# Reading a nanobody interface with ribosomal protein uL24

The target is large ribosomal subunit protein uL24: MLIKTGDKVRVISGKDRGQEGTVKKVISAKNRIVVEGVNKIKKHQKPTNVNPQGGIVDIEAPIDASNVMYLDPSTNEPTRLGVRREDGKRVRYAKKSGKDLEN

The starting binder is a nanobody (VHH): EVQLVESGGGLVQTGDSLRLSCAASGSTSRINSAAWFRQAPGKQRELVARVFSSGSLDYADFAKVRFTISRDTAKQTVYLQMSSLRPEDTAVYYCAVNKGLDQYWGQGTQVTVSS

This is the structural model for those sequences.
């Protein structure tokens, strides 16, 4: 998976298509990600000693990483990512613009 | 269809502040994000700041300290508050929105910062 925490992405398929946000969490083993503001669901949480209120809360549930594309800040458009080596290090790049990504 | 009109640009001196406005009209529901870009003569257009529909913000490194993006959803307007302006901030500033899979741009407003 080339998507990393902190990346800006757009949802390109599924029920959240068109939404955009920052990747909060990457679940690499399942090829899933959590994106801020995307796939909000209500979850019933039982009261506990550390959270005595419990109740219904809103969370961002994971989505399949194949449903998103990186949002290129230089073009404000979604792009697929590639990887190349620069001085022996792997560097991600935006395929559409050819620009390297930071991180 | 979204139409964007920028305003608030002009000629200012180093150290001055400006607030740019971007008024959105037309089918403005369900906008995913709004952003400011800038393009200086002979340079590529670059992101300045972006606000997502969630309220999350995204700033370019050069803008993190000196610029603030905000929005007024009642007026369908996005703002860029610029402070401590420097000559290198001289550029045409563009407003852009993403709605669904579509992208819309304004015509731009000139900001010129004299030394």
């Amino acid at each position: 998976m080339l998507i990393k925490t902190g990346d800006k992405v757009r949802v390109i398929s599924g029920k959240d298509r068109g939404q955009e946000g920052t990747v909060k969490k990457v679940i690499s083993a399942k090829n899933r990600i959590v994106v801020e503001g995307v796939n909000k669901i209500k979850k019933h949480q039982k009261p506990t000693n550390v959270n005595p209120q419990g109740g219904i809360v809103d969370i961002e549930a994971p989505i399949d990483a194949s449903n998103v594309m990186y949002l290129d800040p230089s073009t404000n458009e979604p792009t697929r990512l590639g990887v190349r080596r620069e001085d022996g290090k792997r560097v991600r790049y935006a395929k559409k613009s050819g620009k390297d990504l930071e991180n | 269809e979204v139409q964007l009109v920028e305003s608030g640009g002009g000629l200012v001196q180093t150290g001055d502040s400006l607030r740019l406005s971007c008024a959105a009209s037309g089918s403005t529901s369900r906008i995913n994000s709004a952003a400011w870009f800038r393009q200086a003569p002979g340079k590529q257009r670059e992101l300045v700041a972006r606000v997502f529909s969630s309220g999350s913000l995204d700033y370019a490194d050069f803008a993190k300290v000196r610029f603030t993006i905000s929005r007024d959803t009642a007026k369908q307007t996005v703002y860029l508050q610029m402070s401590s302006l420097r000559p290198e901030d001289t550029a045409v500033y563009y407003c852009a929105v993403n709605k669904g899979l579509d992208q819309y741009w304004g015509q731009g407003t000139q900001v010129t910062v004299s030394s």

The site is a patch of target strands carrying Lys8, Arg10, Glu20, Leu71 and Asn76, with loops contributing Arg17, Glu36 and Pro73 to Thr75. Residues are numbered sequentially along each chain, not by an antibody scheme.

All structures and outcomes here are computed predictions rather than laboratory measurements. Each step makes one or more substitutions in the incumbent, the best design so far, and is compared with it.

## Step 1: Gly100Arg

Q: What happens when CDR3 trades a glycine for arginine?

A: The substitution is expected to reduce affinity sharply. Gly100 only grazes the target's Arg10 and Gly18, and the variant has no reliable docked position. A long cation may be both crowded and repelled beside Arg10.

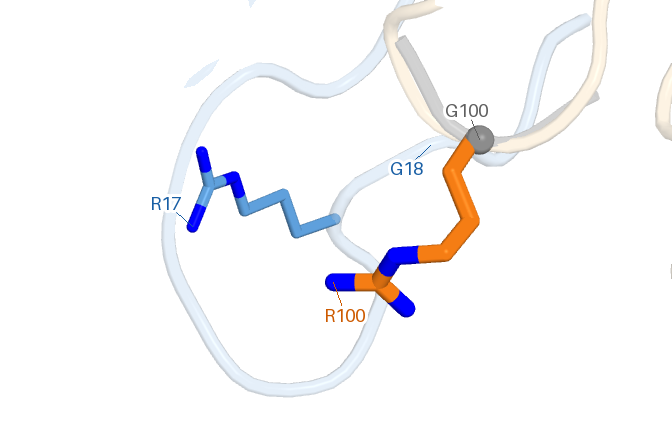
Gly100Arg near target Arg17 and Gly18, with the old side chain gray, the new one orange and target residues blue. The close-ups each come from a single predicted structure, whose polar contacts are dashed; the text follows the consensus of the predictions, so the two can differ.

## Step 2: Asn98Tyr

Q: How does an aromatic ring fare at CDR3 position 98?

A: It underperforms badly in silico. Asn98 hydrogen-bonds to the target's Glu20 and Asn76 and rests against Glu20. Tyrosine yields no convincing complex, perhaps because its hydroxyl lies too far out to replace the compact amide.

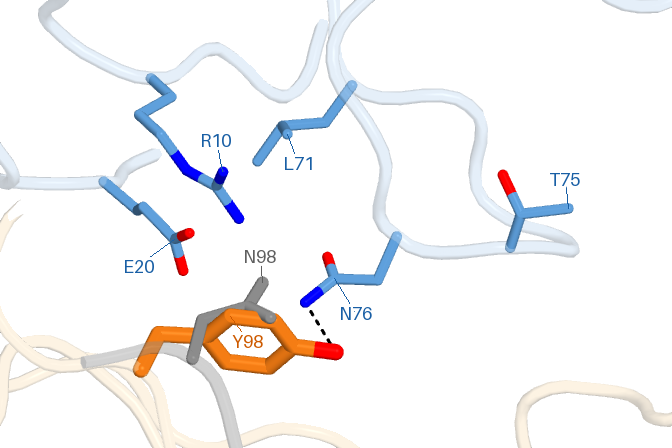
Asn98Tyr with target Arg10, Glu20, Leu71, Thr75 and Asn76.

## Step 3: Ala96His

Q: What does histidine do at the base of CDR3?

A: Histidine is expected to reduce affinity. Ala96 just brushes the target's Asn76, and the variant cannot be placed with confidence. There may be too little room here for an imidazole ring.

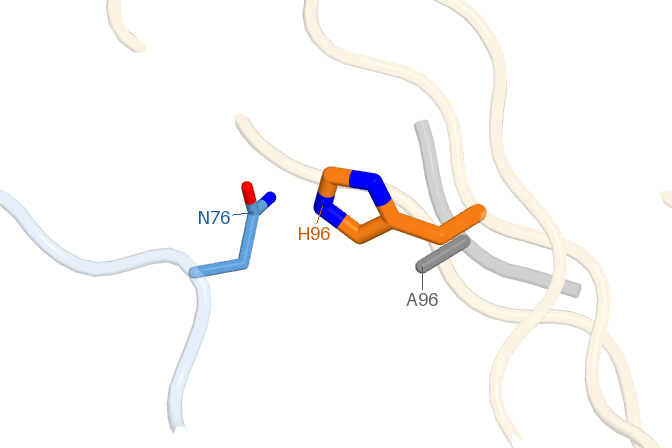
Ala96His beside target Asn76.

## Step 4: Asn98Trp

Q: What about tryptophan at position 98?

A: A large drop in affinity is predicted. No dependable binding mode emerges to preserve the hydrogen bonds from Asn98 to target Glu20 and Asn76. As with tyrosine, a bulky ring seems ill suited to this polar spot.

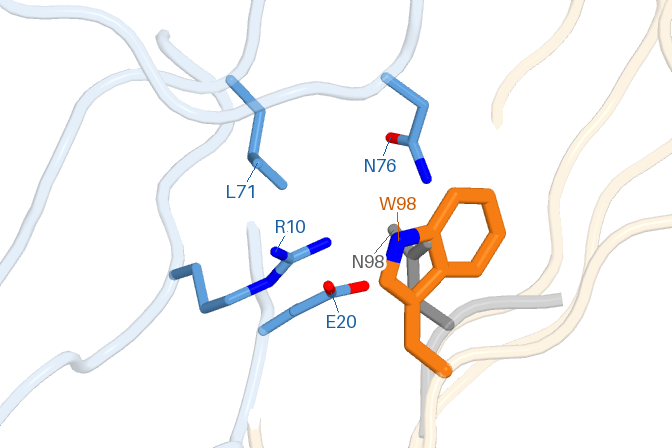
Asn98Trp with target Arg10, Glu20, Leu71 and Asn76.

## Step 5: Ser33Lys and Ser54Phe

Q: What follows from enlarging a serine in CDR1 and another in CDR2?

A: The pair underperforms heavily in silico. Ser33 hydrogen-bonds to target Glu20, while Ser54 skims Glu36 and Gly37. The variant's docking is uncertain, and this step cannot apportion the loss between the substitutions.

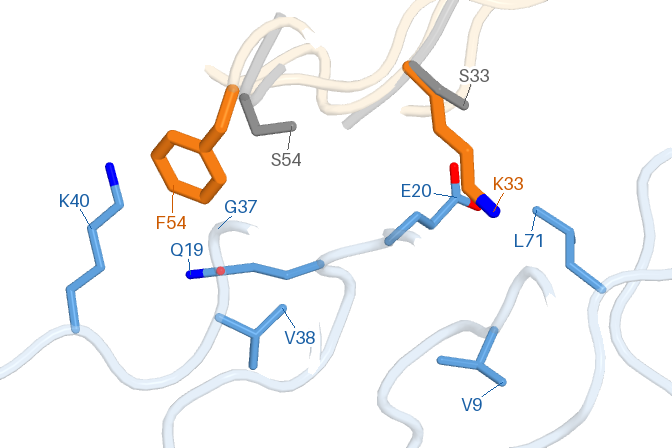
Ser33Lys and Ser54Phe laid onto the earlier pose, with target Val9, Gln19, Glu20, Gly37, Val38, Lys40 and Leu71.

## Step 6: Arg50Ser

Q: How does shortening this CDR2 arginine play out?

A: Expected affinity falls steeply. Arg50 lies against target Leu71 and hydrogen-bonds to Asn76, using both its greasy stem and its polar tip. Serine probably reaches neither partner, and the complex becomes poorly defined.

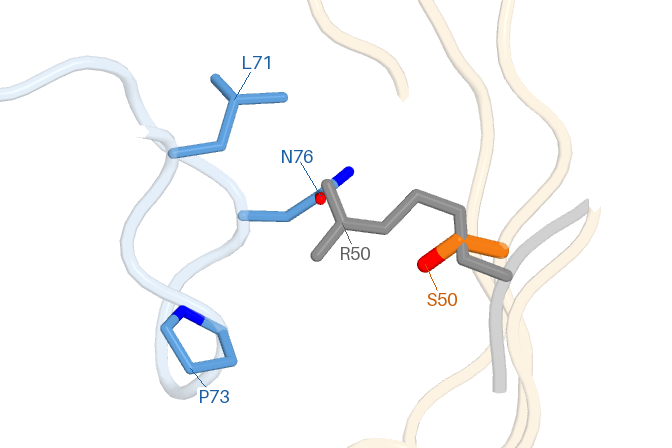
Arg50Ser with target Leu71, Pro73 and Asn76.

## Step 7: Asn32Leu

Q: What if a CDR1 amide becomes a hydrocarbon of similar size?

A: The design underperforms by a wide margin in silico. Asn32 hydrogen-bonds to the backbone of target Gly18 and nestles against Gly18 and Glu20. Leucine's side chain cannot hydrogen-bond, which may explain why no credible pose is found.

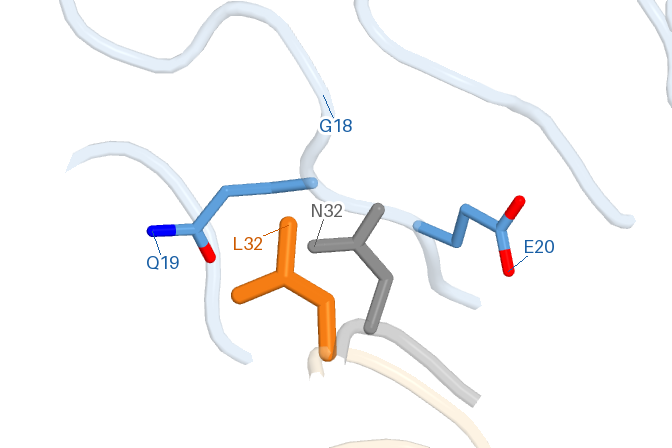
Asn32Leu with target Gly18, Gln19 and Glu20.

## Step 8: Ser33Lys

Q: How does the lysine from step 5 behave alone?

A: It is expected to reduce affinity greatly, even without Phe54. Lysine might seem a natural partner for target Glu20, but the variant fails to dock reliably. The short hydrogen bond from Ser33 to Glu20 suggests a gap too narrow for a long side chain, whatever its charge.

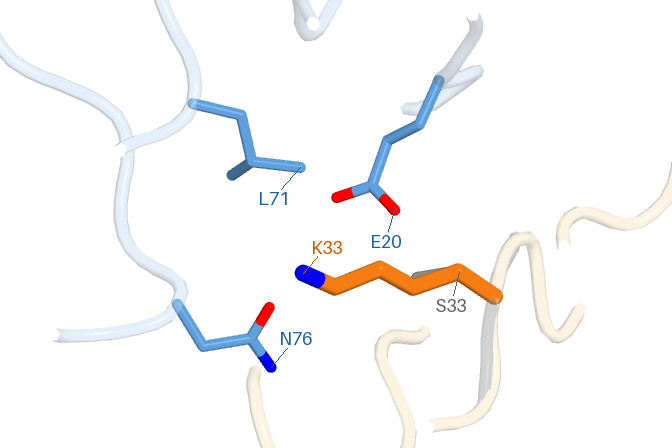
Ser33Lys laid onto the earlier pose, with target Glu20, Leu71 and Asn76.

## Step 9: Phe52Tyr and Asn98Thr

Q: What comes of adding a hydroxyl in CDR2 while swapping amide for hydroxyl in CDR3?

A: Together they underperform in silico. Phe52 covers target Lys8, Glu20 and Gly21, and Asn98 links Glu20 with Asn76. Both substitutions are chemically mild, yet the resulting pose is doubtful, and either could be responsible.

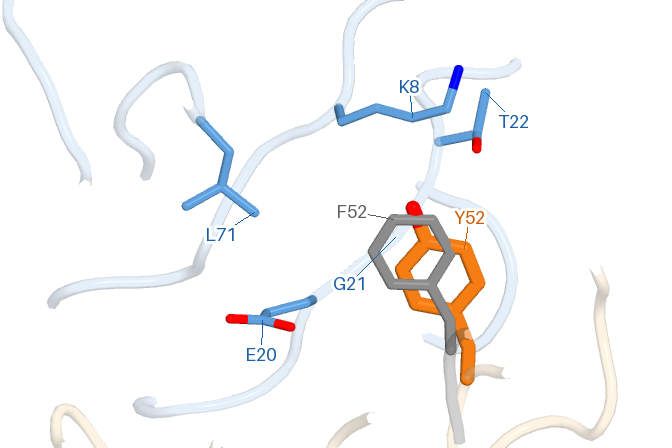
Phe52Tyr with target Lys8, Glu20, Gly21, Thr22 and Leu71.

## Step 10: Ser33Asn and Arg50Ser

Q: What happens when Ser50 is paired with asparagine at position 33?

A: The combination is expected to reduce affinity severely. It alters the binder's links to target Glu20, Leu71 and Asn76, leaving no trustworthy complex. Arg50Ser is very costly alone, so we learn only that Asn33 does not rescue it.

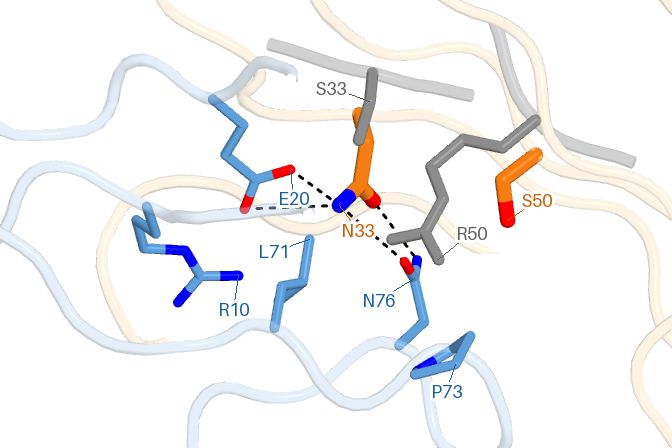
Ser33Asn and Arg50Ser with target Arg10, Glu20, Leu71, Pro73 and Asn76.

## Step 11: Phe52Asp

Q: How does an acid compare with the ring at position 52?

A: Aspartate underperforms drastically in silico, with no settled pose. It could in principle pair with target Lys8, but it removes the broad surface covering Lys8, Glu20 and Gly21. It would also bring a negative charge near Glu20, a likely further penalty.

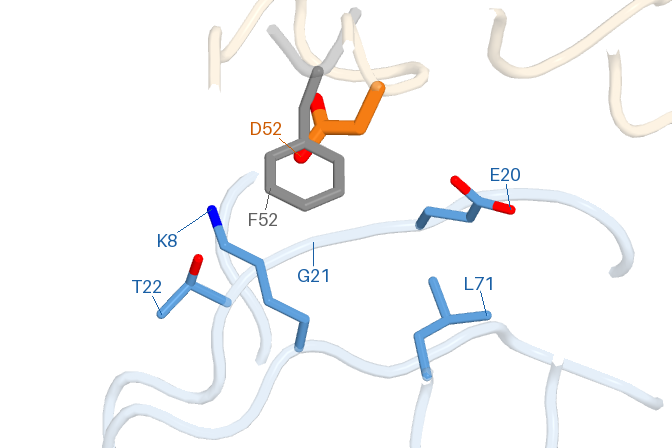
Phe52Asp with target Lys8, Glu20, Gly21, Thr22 and Leu71.

## Step 12: Leu101Gly

Q: What is the effect of removing this CDR3 side chain?

A: Affinity is expected to drop substantially. Leu101 leans on target Arg17, whose stem offers a nonpolar surface. Glycine has nothing to pack there and may loosen the loop, consistent with the variant's uncertain placement.

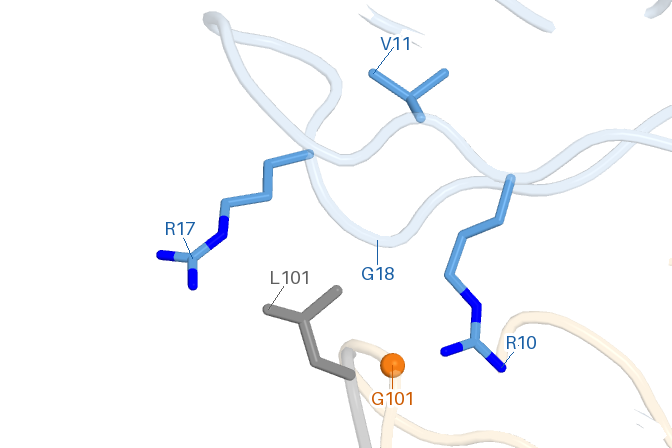
Leu101Gly laid onto the earlier pose, with target Arg10, Val11, Arg17 and Gly18.

## Step 13: Ala96Pro

Q: What does proline do at the base of CDR3?

A: It outperforms the starting design in silico and becomes the incumbent. Alanine's faint touch on target Asn76 disappears, and Pro96 makes no lasting contact of its own.

Elsewhere, the binder's framework Phe37 gains packing against target Ser74 and Thr75, and its Arg50 meets Lys8. Binder Phe52 leaves Gly21, while hydrogen bonds from binder Gln44 to Lys99 and Ser56 to Glu36 are lost. The benefit looks indirect: proline, more compact than histidine, may brace the loop and shift how the nanobody sits.

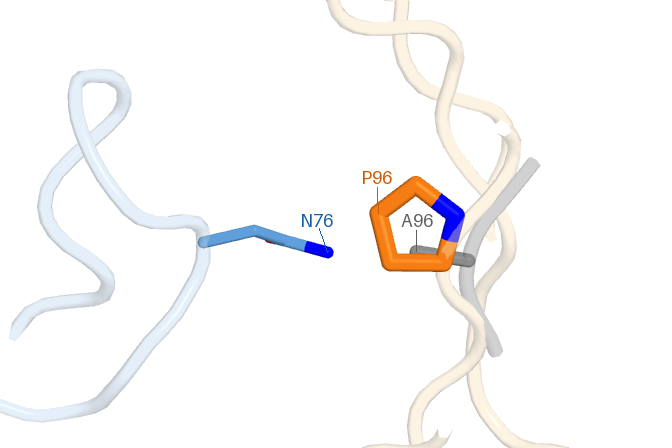
Ala96Pro beside target Asn76.

## Step 14: Leu101Gln

Q: With Pro96 in place, how does glutamine fare at position 101?

A: Glutamine is expected to reduce affinity markedly. In the incumbent, Leu101 packs against target Arg17 and its backbone hydrogen-bonds to Arg10. Glutamine could keep that backbone bond, yet gives no clear pose. Together with the glycine result, this suggests a need for nonpolar bulk.

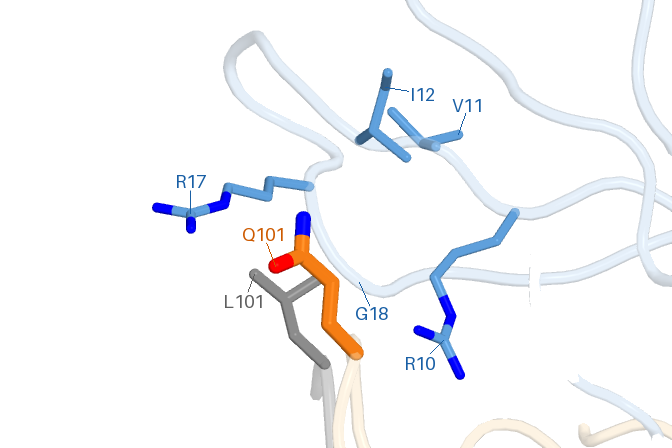
Leu101Gln laid onto the earlier pose, with target Arg10, Val11, Ile12, Arg17 and Gly18.

## Step 15: Phe52Asp and Gly100Trp

Q: What if CDR2 gives up a ring while CDR3 acquires one?

A: In silico, the pair underperforms the incumbent by far. Phe52 now rests on target Lys8, Glu20 and Leu71, and Gly100 still grazes Arg10 and Gly18. The variant has no believable docking. Since Phe52Asp alone is very damaging in step 11, tryptophan's own effect remains unknown.

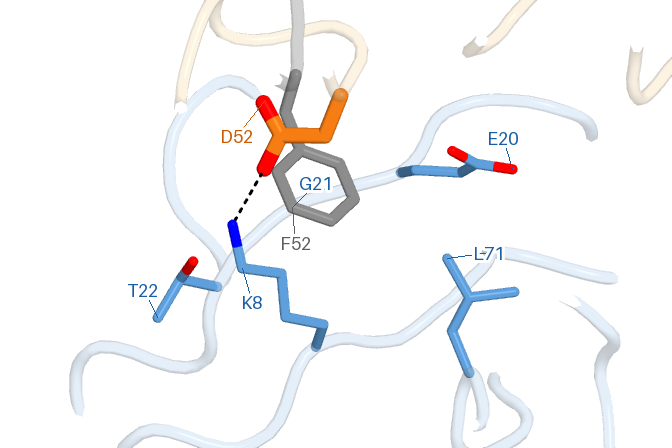
Phe52Asp with target Lys8, Glu20, Gly21, Thr22 and Leu71.

## Step 16: Ser54Gly

Q: How does the design respond to glycine in CDR2?

A: The substitution is expected to enhance affinity, and it joins Pro96 in the incumbent. Ser54 presses against target Glu36, whereas Gly54 hardly meets it, and binder Ser56 regains its hydrogen bond to Glu36.

The binder also loses Asp58's packing on Lys8 and Gln103's hydrogen bond to the Asn76 backbone, so contacts alone do not explain the gain. Glycine may let CDR2 turn more comfortably.

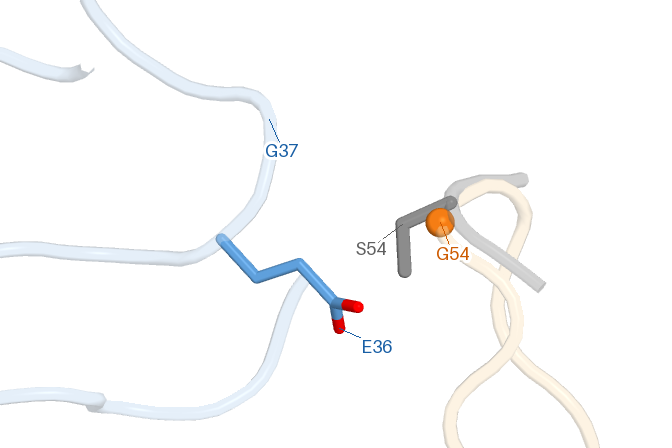
Ser54Gly with target Glu36 and Gly37.

## Step 17: Leu57Thr and Leu101Met

Q: What results from replacing a leucine in CDR2 and another in CDR3?

A: The pair outperforms the incumbent in silico, and both substitutions are kept. Thr57, like the leucine before it, only brushes target Lys8. Met101 retains the backbone hydrogen bond to Arg10 and the packing on Arg17, and its side chain also reaches Arg10 and Ile12. A flexible, nonpolar chain plausibly suits these arginine stems and the isoleucine, but neither substitution is tested alone, so the credit stays with the pair.

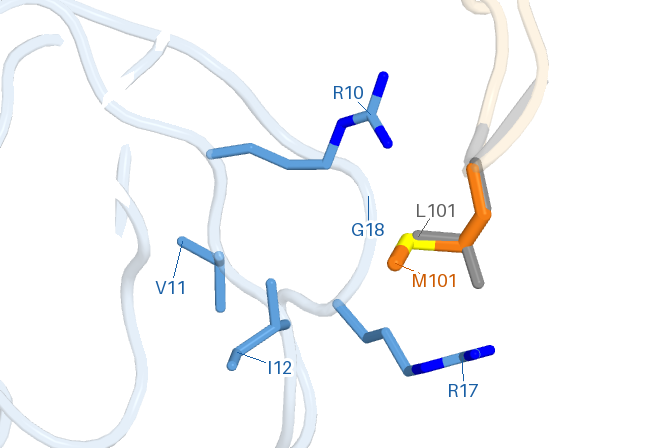
Leu101Met with target Arg10, Val11, Ile12, Arg17 and Gly18.

## The resulting design

The best design carries Ser54Gly, Leu57Thr, Ala96Pro and Leu101Met. It far outperforms the start in silico, and its interface is predicted with confidence.

Its sequence is: EVQLVESGGGLVQTGDSLRLSCAASGSTSRINSAAWFRQAPGKQRELVARVFSGGSTDYADFAKVRFTISRDTAKQTVYLQMSSLRPEDTAVYYCPVNKGMDQYWGQGTQVTVSS

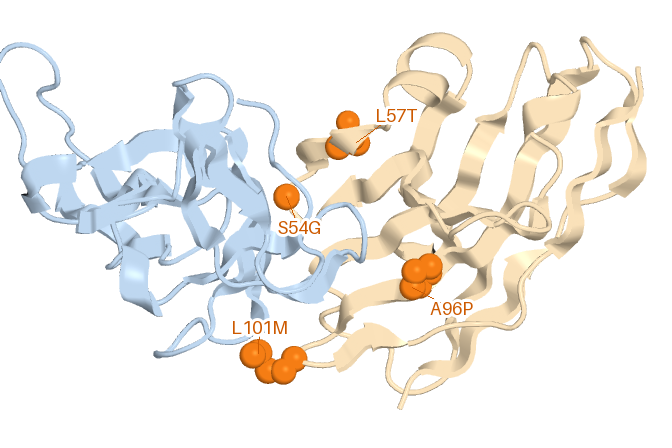
The whole final complex, with the target pale blue, the binder pale orange and side chains that differ from the start as orange spheres.

## What this target wants from a binder

The predictions favor compact polar side chains around target Glu20. The binder's Ser33 and Asn98 hydrogen-bond to both Glu20 and Asn76, while its Asn32 bonds to the Gly18 backbone. Nearby, they favor a long arginine at binder position 50, spanning target Lys8, Leu71, Pro73 and Asn76, and phenylalanine at 52, covering Lys8, Glu20 and Leu71.

At binder position 101, a sizeable nonpolar side chain appears to suit target Arg10, Ile12 and Arg17. Gly54 and Pro96 are favored despite little direct contact, possibly for the loop shapes they allow. Binder Phe37, Leu47 and Gln103 meet the target stretch from Pro73 to Glu77, and Ser56 bonds to Thr22 and Glu36, though no step varies them.

The predictions argue against leucine at binder position 32, lysine at 33, serine at 50, aspartate at 52, histidine at 96, large aromatics at 98, arginine at 100, and glycine or glutamine at 101. On this charged surface, they favor a side chain that fits over one that merely offers an opposite charge.